The target is an S24/S26 family peptidase from Bacteroidales, possibly a single domain of it. The site lies near its N-terminus and comprises a helix, the following strand and adjoining loops.

Target sequence: MAVREIPNNMFFTNVKHIIDSGNSVELRIKGTSMYPTLLNGKHKVVLIPYQKQYLQVGSIALFEYENKYILHRLKLVNGNQLVFQGDNLPSVREHVEEGNIVGIVEYIISPDGKITDCKKRRFFIKSKLWLPICQRYLWFIRKMKCFFIKAFAYKNQKGWNKE

Starting nanobody (VHH) sequence: EVKLVESGGGLVQPGGSLRLSCAASGFTFSRNLMGWYRQTPGKQRDLVADILNDGSTRYGDSVKGRFTISRDNTKNTVYLQMNSLKPEDTAVYYCAAFPMSGDFRIYWGQGTQVTVSS

Computed backbone of the complex, before any changes:
Amino acid sequence: MAVREIPNNMFFTNVKHIIDSGNSVELRIKGTSMYPTLLNGKHKVVLIPYQKQYLQVGSIALFEYENKYILHRLKLVNGNQLVFQGDNLPSVREHVEEGNIVGIVEYIISPDGKITDCKKRRFFIKSKLWLPICQRYLWFIRKMKCFFIKAFAYKNQKGWNKE
Amino acid sequence: EVKLVESGGGLVQPGGSLRLSCAASGFTFSRNLMGWYRQTPGKQRDLVADILNDGSTRYGDSVKGRFTISRDNTKNTVYLQMNSLKPEDTAVYYCAAFPMSGDFRIYWGQGTQVTVSS
Repeated sequence: MAVREIPNNMFFTNVKHIIDSGNSVELRIKGTSMYPTLLNGKHKVVLIPYQKQYLQVGSIALFEYENKYILHRLKLVNGNQLVFQGDNLPSVREHVEEGNIVGIVEYIISPDGKITDCKKRRFFIKSKLWLPICQRYLWFIRKMKCFFIKAFAYKNQKGWNKE
Repeated sequence: EVKLVESGGGLVQPGGSLRLSCAASGFTFSRNLMGWYRQTPGKQRDLVADILNDGSTRYGDSVKGRFTISRDNTKNTVYLQMNSLKPEDTAVYYCAAFPMSGDFRIYWGQGTQVTVSS
């Protein structure tokens, strides 16, 4: 039997159907927008139906936005609007209405099998304290890489020309 | 190994009935979204019906009221009862399983041909 990749819309429509019926679903992470919290192709998440008591600043949720399905972190609540952002996307935010929430991440399953309970205070404390430190470190590393890449390219041009 | 084997397809006159069966093995049957899709030449596969482990069902608009999906967890089998068949129902019908856990993929059967013509 052949296993074929499916279009993202068909996959997520089925995910939404499962969650709307009160079931949970486990998904493997694709993409880098939640780095370093969620690693592409390695982490899995368990999504549950939307429950207001589980959605707070720092929660991770799957939502519909501009005809796409996006899994990002809730950064703030502005009246009736929820503002989401990927952990690896410092310049991009999504303004989402509650009705567009497909599901909330209850658990993160790390590649080594460790399970993070996203309802626990420890999860929110880590995201409040550790995540900004990690993001600043990653920003610095990216700046250093860009500097060395430019310096290497310039040095290569000078070296080739003198030869 | 996940296996889905369809049966029950064939040639039938308009207004007739067919019952499709899909025998499943190689996974926990009761923890999957099970369904039927159909495909005509030159078009993508369309949802016909699906059924969750709790018996909740979903139907495509063109088949509501004529088709009934059911599952038998003791036989690891999902059924599609097709009544009042129309020529527009002519297609290859595929069984599908969508795991509630694991990877982003749907498992497909090989398909069974349904032809509705006089």

All structures and effects on binding described here come from computation, not experiment. Numbering is sequential along each chain, without an antibody scheme. Each mutant is made from and compared with the reference, the best binder so far.

## L33V + G102E

Binder L33, in CDR1, lies against target helix residues N14, H17 and I18, while G102, in CDR3, grazes target E26, L27, R28 and K44. For predicted binding, L33V + G102E is highly detrimental. No reliable pose emerges, so contacts cannot explain the loss, and neither substitution can be singled out.

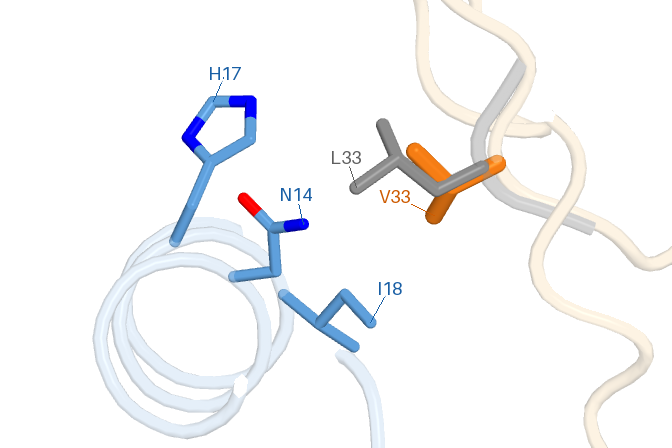
L33V overlaid on the reference pose, with the old side chain gray, the new one orange and target N14, H17 and I18 blue. In every panel, a dashed line is a polar contact in that particular model; some don't hold up in repeat predictions, and the text doesn't count them.

## F104Q

Binder F104, in CDR3, contacts target F11, L27, R28 and K30. The F104Q mutant is predicted to bind more avidly and becomes the reference. Glutamine keeps all but the K30 contact and hydrogen-bonds to the backbone of target E26 and R28. This exposed strand edge may accommodate a flexible amide more easily than a bulky ring.

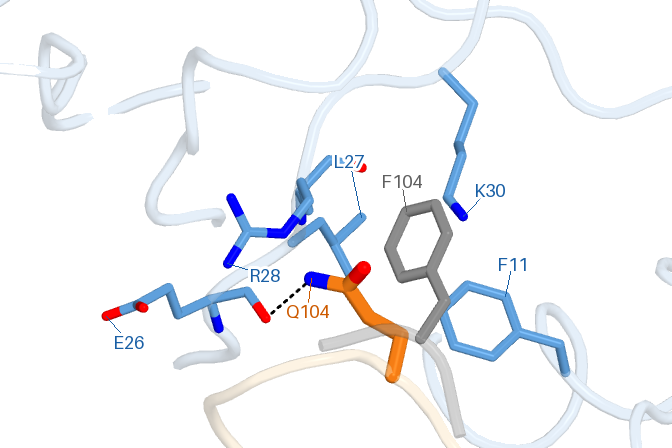
F104Q beside target F11, E26, L27, R28 and K30.

## Q104G

Q104G removes the binder's glutamine side chain, which touches target F11 and bonds to the strand. The model says the interface stays about as strong, and the reference keeps Q104. Glycine only brushes target I6 and F11, suggesting that the earlier gain owes more to removing phenylalanine than to adding hydrogen bonds.

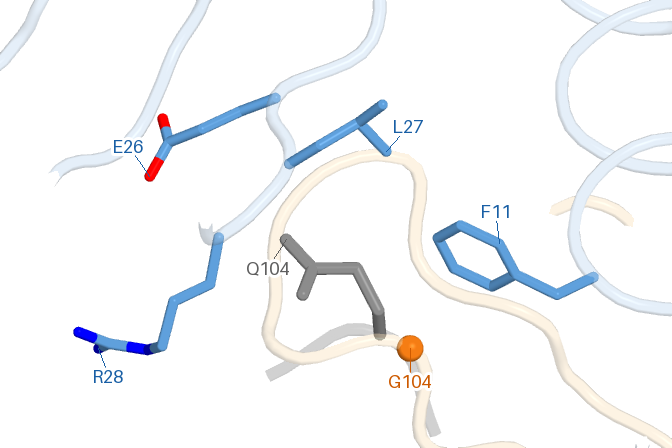
Q104G beside target F11, E26, L27 and R28.

## L52G + Q104F

Binder L52, in CDR2, rests on target H17 and I18, and Q104 on target F11 and the strand. Predicted affinity for L52G + Q104F falls sharply, and the binder cannot be placed with confidence. This mutant equals the starting design plus L52G, so position 52 probably needs a side chain, whether to meet the helix or to steady CDR2.

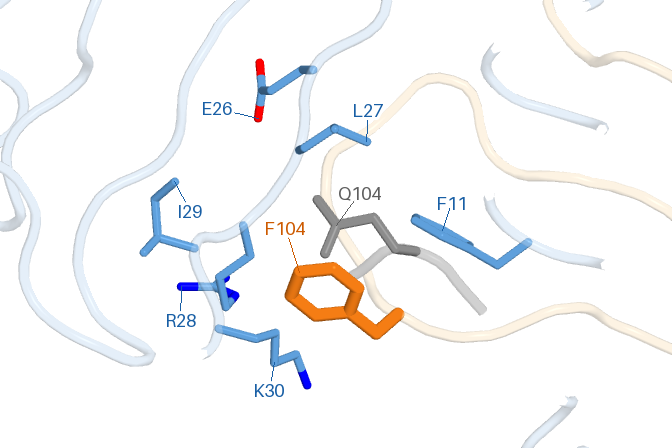
Q104F overlaid on the reference pose, near target F11 and E26 through K30.

## S101T

Binder S101, in CDR3, sits against target E26. With S101T, the binder is computed to bind about as strongly as the reference, which is retained. Threonine makes the same contact, and its extra methyl group apparently adds little.

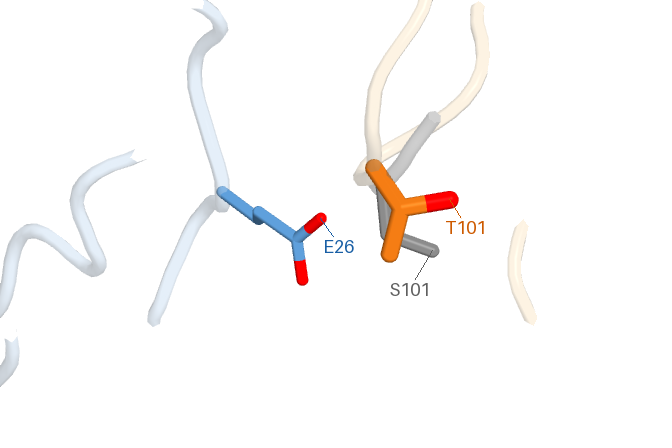
S101T beside target E26.

## L52T + D54N

In CDR2, binder L52 touches target H17 and I18, and D54 hydrogen-bonds to target N23. As far as modelled binding goes, L52T + D54N is beneficial, and both substitutions are carried forward. T52 contacts target H17 and S21, while N54 bonds to N23 and the S21 backbone. Binder N53 and S56 gain hydrogen bonds to target N23 and H17, respectively. This polar network at the helix end may explain the gain, which belongs to the pair.

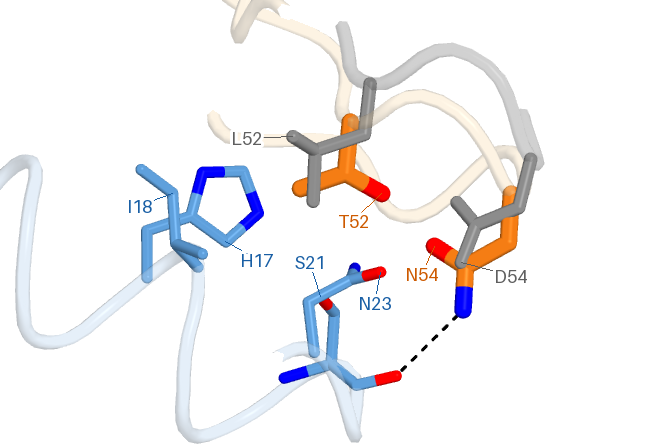
L52T + D54N beside target H17, I18, S21 and N23.

## R58L + F98A

Binder R58, in CDR2, touches target H17 and hydrogen-bonds to N14 and the T13 backbone. F98, in CDR3, covers target F11, N14, V15 and I18. R58L + F98A is expected to bind far less avidly than the reference. L58 retains only H17, and A98 only N14. Lost hydrogen bonds, lost packing or both could be responsible.

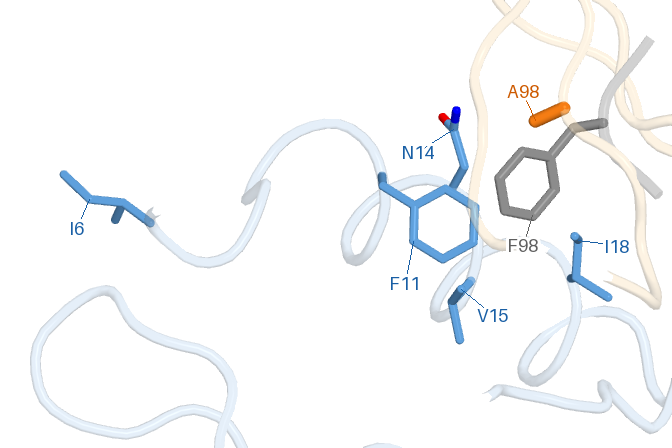
F98A near target I6, F11, N14, V15 and I18.

## L33S

Binder L33 now contacts target N14 and I18. In the prediction, L33S seems to hurt binding badly. Serine hydrogen-bonds to N14 but loses I18, and CDR2 gives up contacts with target S21 and N23. Leucine's nonpolar bulk probably both covers I18 and supports the neighboring loop.

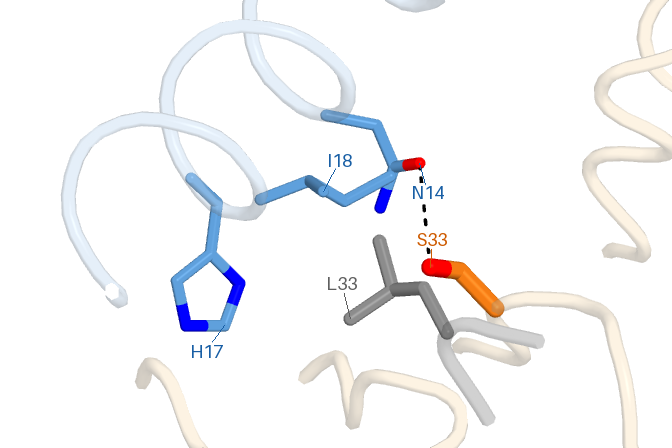
L33S beside target N14, H17 and I18.

## D103G

Binder D103, in CDR3, forms a salt bridge with target R28. The model says D103G leaves interface strength essentially intact, and the reference stands. Glycine merely grazes target E26, so the bridge appears dispensable, perhaps because water competes for both charges.

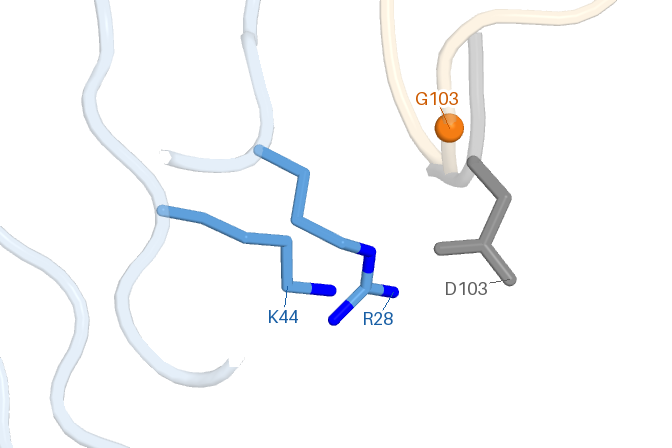
D103G near target R28 and K44.

## M100G + R105K

In CDR3, binder M100 contacts target I18 and N23 and pairs with the E26 backbone, whereas R105 has no stable target partner. Predicted affinity for M100G + R105K drops steeply. G100 keeps only the backbone hydrogen bond, and K105 reaches target V3 and E5. Lost packing and a looser loop are plausible causes, although neither substitution is tested alone.

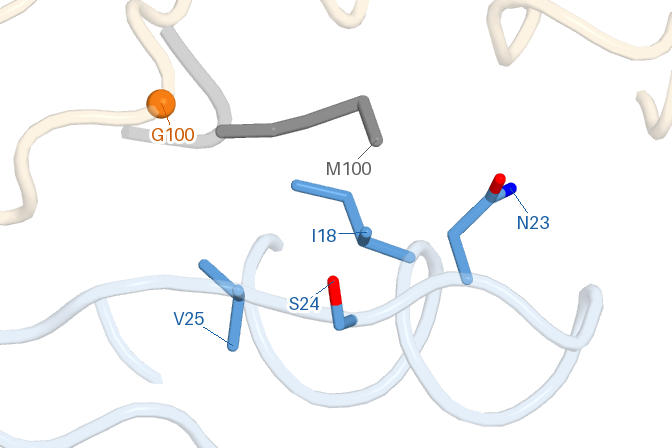
M100G near target I18, N23, S24 and V25.

## F98T

The ring of binder F98 spans target F11, N14, V15 and I18. With F98T, the binder is computed to bind more strongly and becomes the reference. Threonine still touches F11 and N14 and now hydrogen-bonds to N14, as does binder framework residue Y37. Binder I106 and W108 gain contacts with target F11 and M10, respectively. A smaller, polar residue may satisfy N14 while letting the helix settle closer.

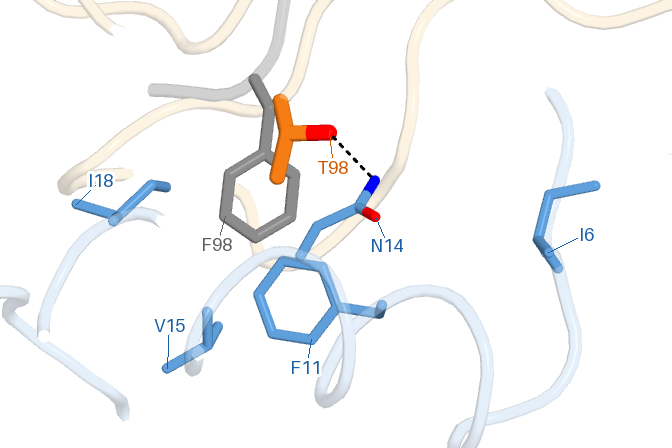
F98T near target I6, F11, N14, V15 and I18.

## Q104D

Binder Q104 touches target F11, L27 and R28 and bonds to the R28 backbone. For predicted binding, Q104D is roughly neutral, and it is not adopted. Aspartate reproduces these contacts, consistent with a position that accepts several residues smaller than phenylalanine.

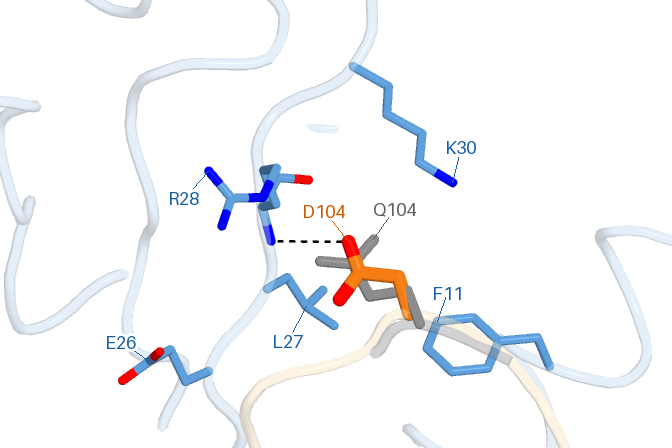
Q104D beside target F11, E26, L27, R28 and K30.

## L33M

Binder L33 lies against target N14 and I18. The L33M mutant is expected to bind about as well as the reference, so leucine stays. Methionine preserves both contacts and adds target H17, apparently supplying the nonpolar bulk that serine lacks.

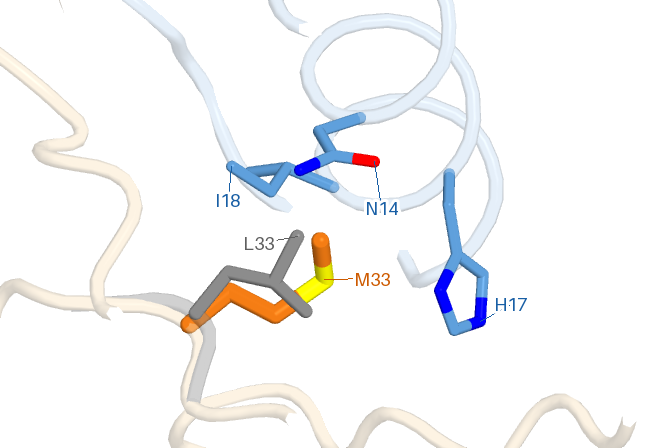
L33M beside target N14, H17 and I18.

## S101H + I106Y

In CDR3, binder S101 touches target E26, and I106 rests on target M10 and F11. S101H + I106Y seems to hurt modelled binding. H101 still meets E26, while Y106 keeps its partners, adds target I6 and hydrogen-bonds to the backbone of target R4 and M10. These added contacts do not explain the loss, which could come from either substitution.

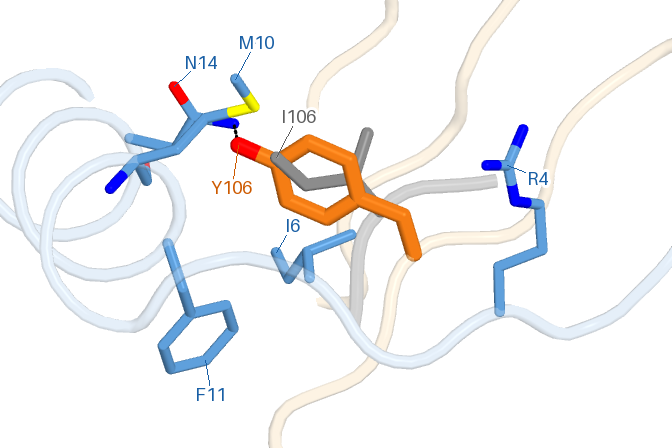
I106Y near target R4, I6, M10, F11 and N14.

## M100F

Binder M100 covers target I18 and N23 and bonds to the E26 backbone. According to the model, M100F leaves the interface about as strong, and methionine is kept. Phenylalanine makes the same contacts. Binder G102 and D103 gain bonds to the target strand while Q104 loses packing there, changes that may cancel.

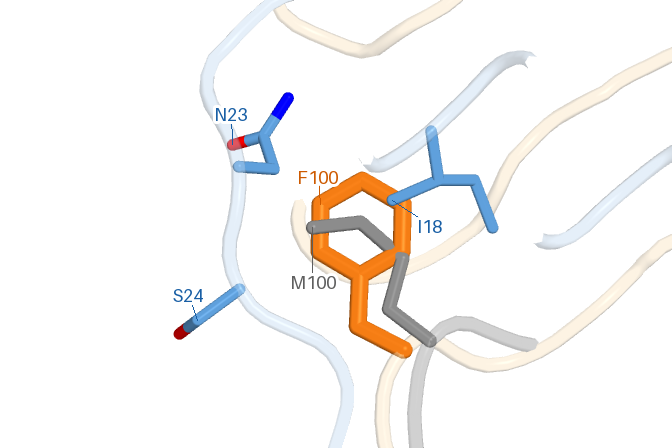
M100F beside target I18, N23 and S24.

## Best design and target preferences

The best design carries L52T + D54N + F98T + F104Q. It has a confidently modelled interface and is predicted to bind far better than the start.

Final sequence: EVKLVESGGGLVQPGGSLRLSCAASGFTFSRNLMGWYRQTPGKQRDLVADITNNGSTRYGDSVKGRFTISRDNTKNTVYLQMNSLKPEDTAVYYCAATPMSGDQRIYWGQGTQVTVSS

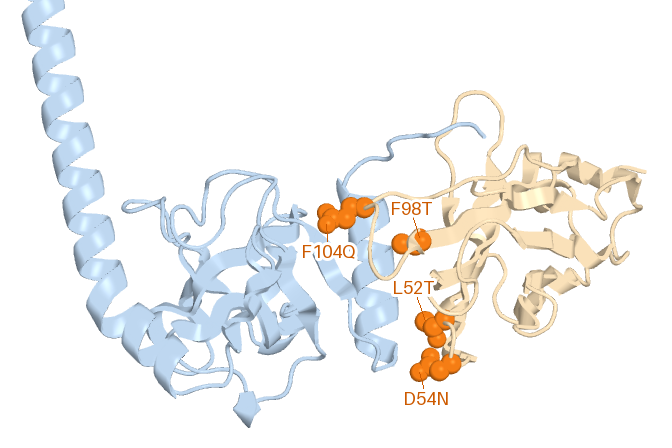
The final complex, with the target pale blue, the binder pale orange and the substituted side chains as orange spheres.

The predictions favor sizeable nonpolar side chains over target I18: leucine or methionine at binder position 33, and methionine or phenylalanine at 100, whose backbone pairs with the target strand. Binder I106 and W108 cover the target patch of I6, M10 and F11. Polar partners are favored elsewhere along the helix, with threonine at 98 joining Y37 and R58 around target N14, and the T52 and N54 pair facing target H17 and S21.

At binder position 104, glutamine, aspartate or glycine is preferable to phenylalanine, while 101 tolerates threonine and 103 needs no salt bridge. The predictions disfavor serine at 33 and, by inference, glycine at 52. They also disfavor L33V + G102E, R58L + F98A, M100G + R105K and S101H + I106Y, each judged only as a pair.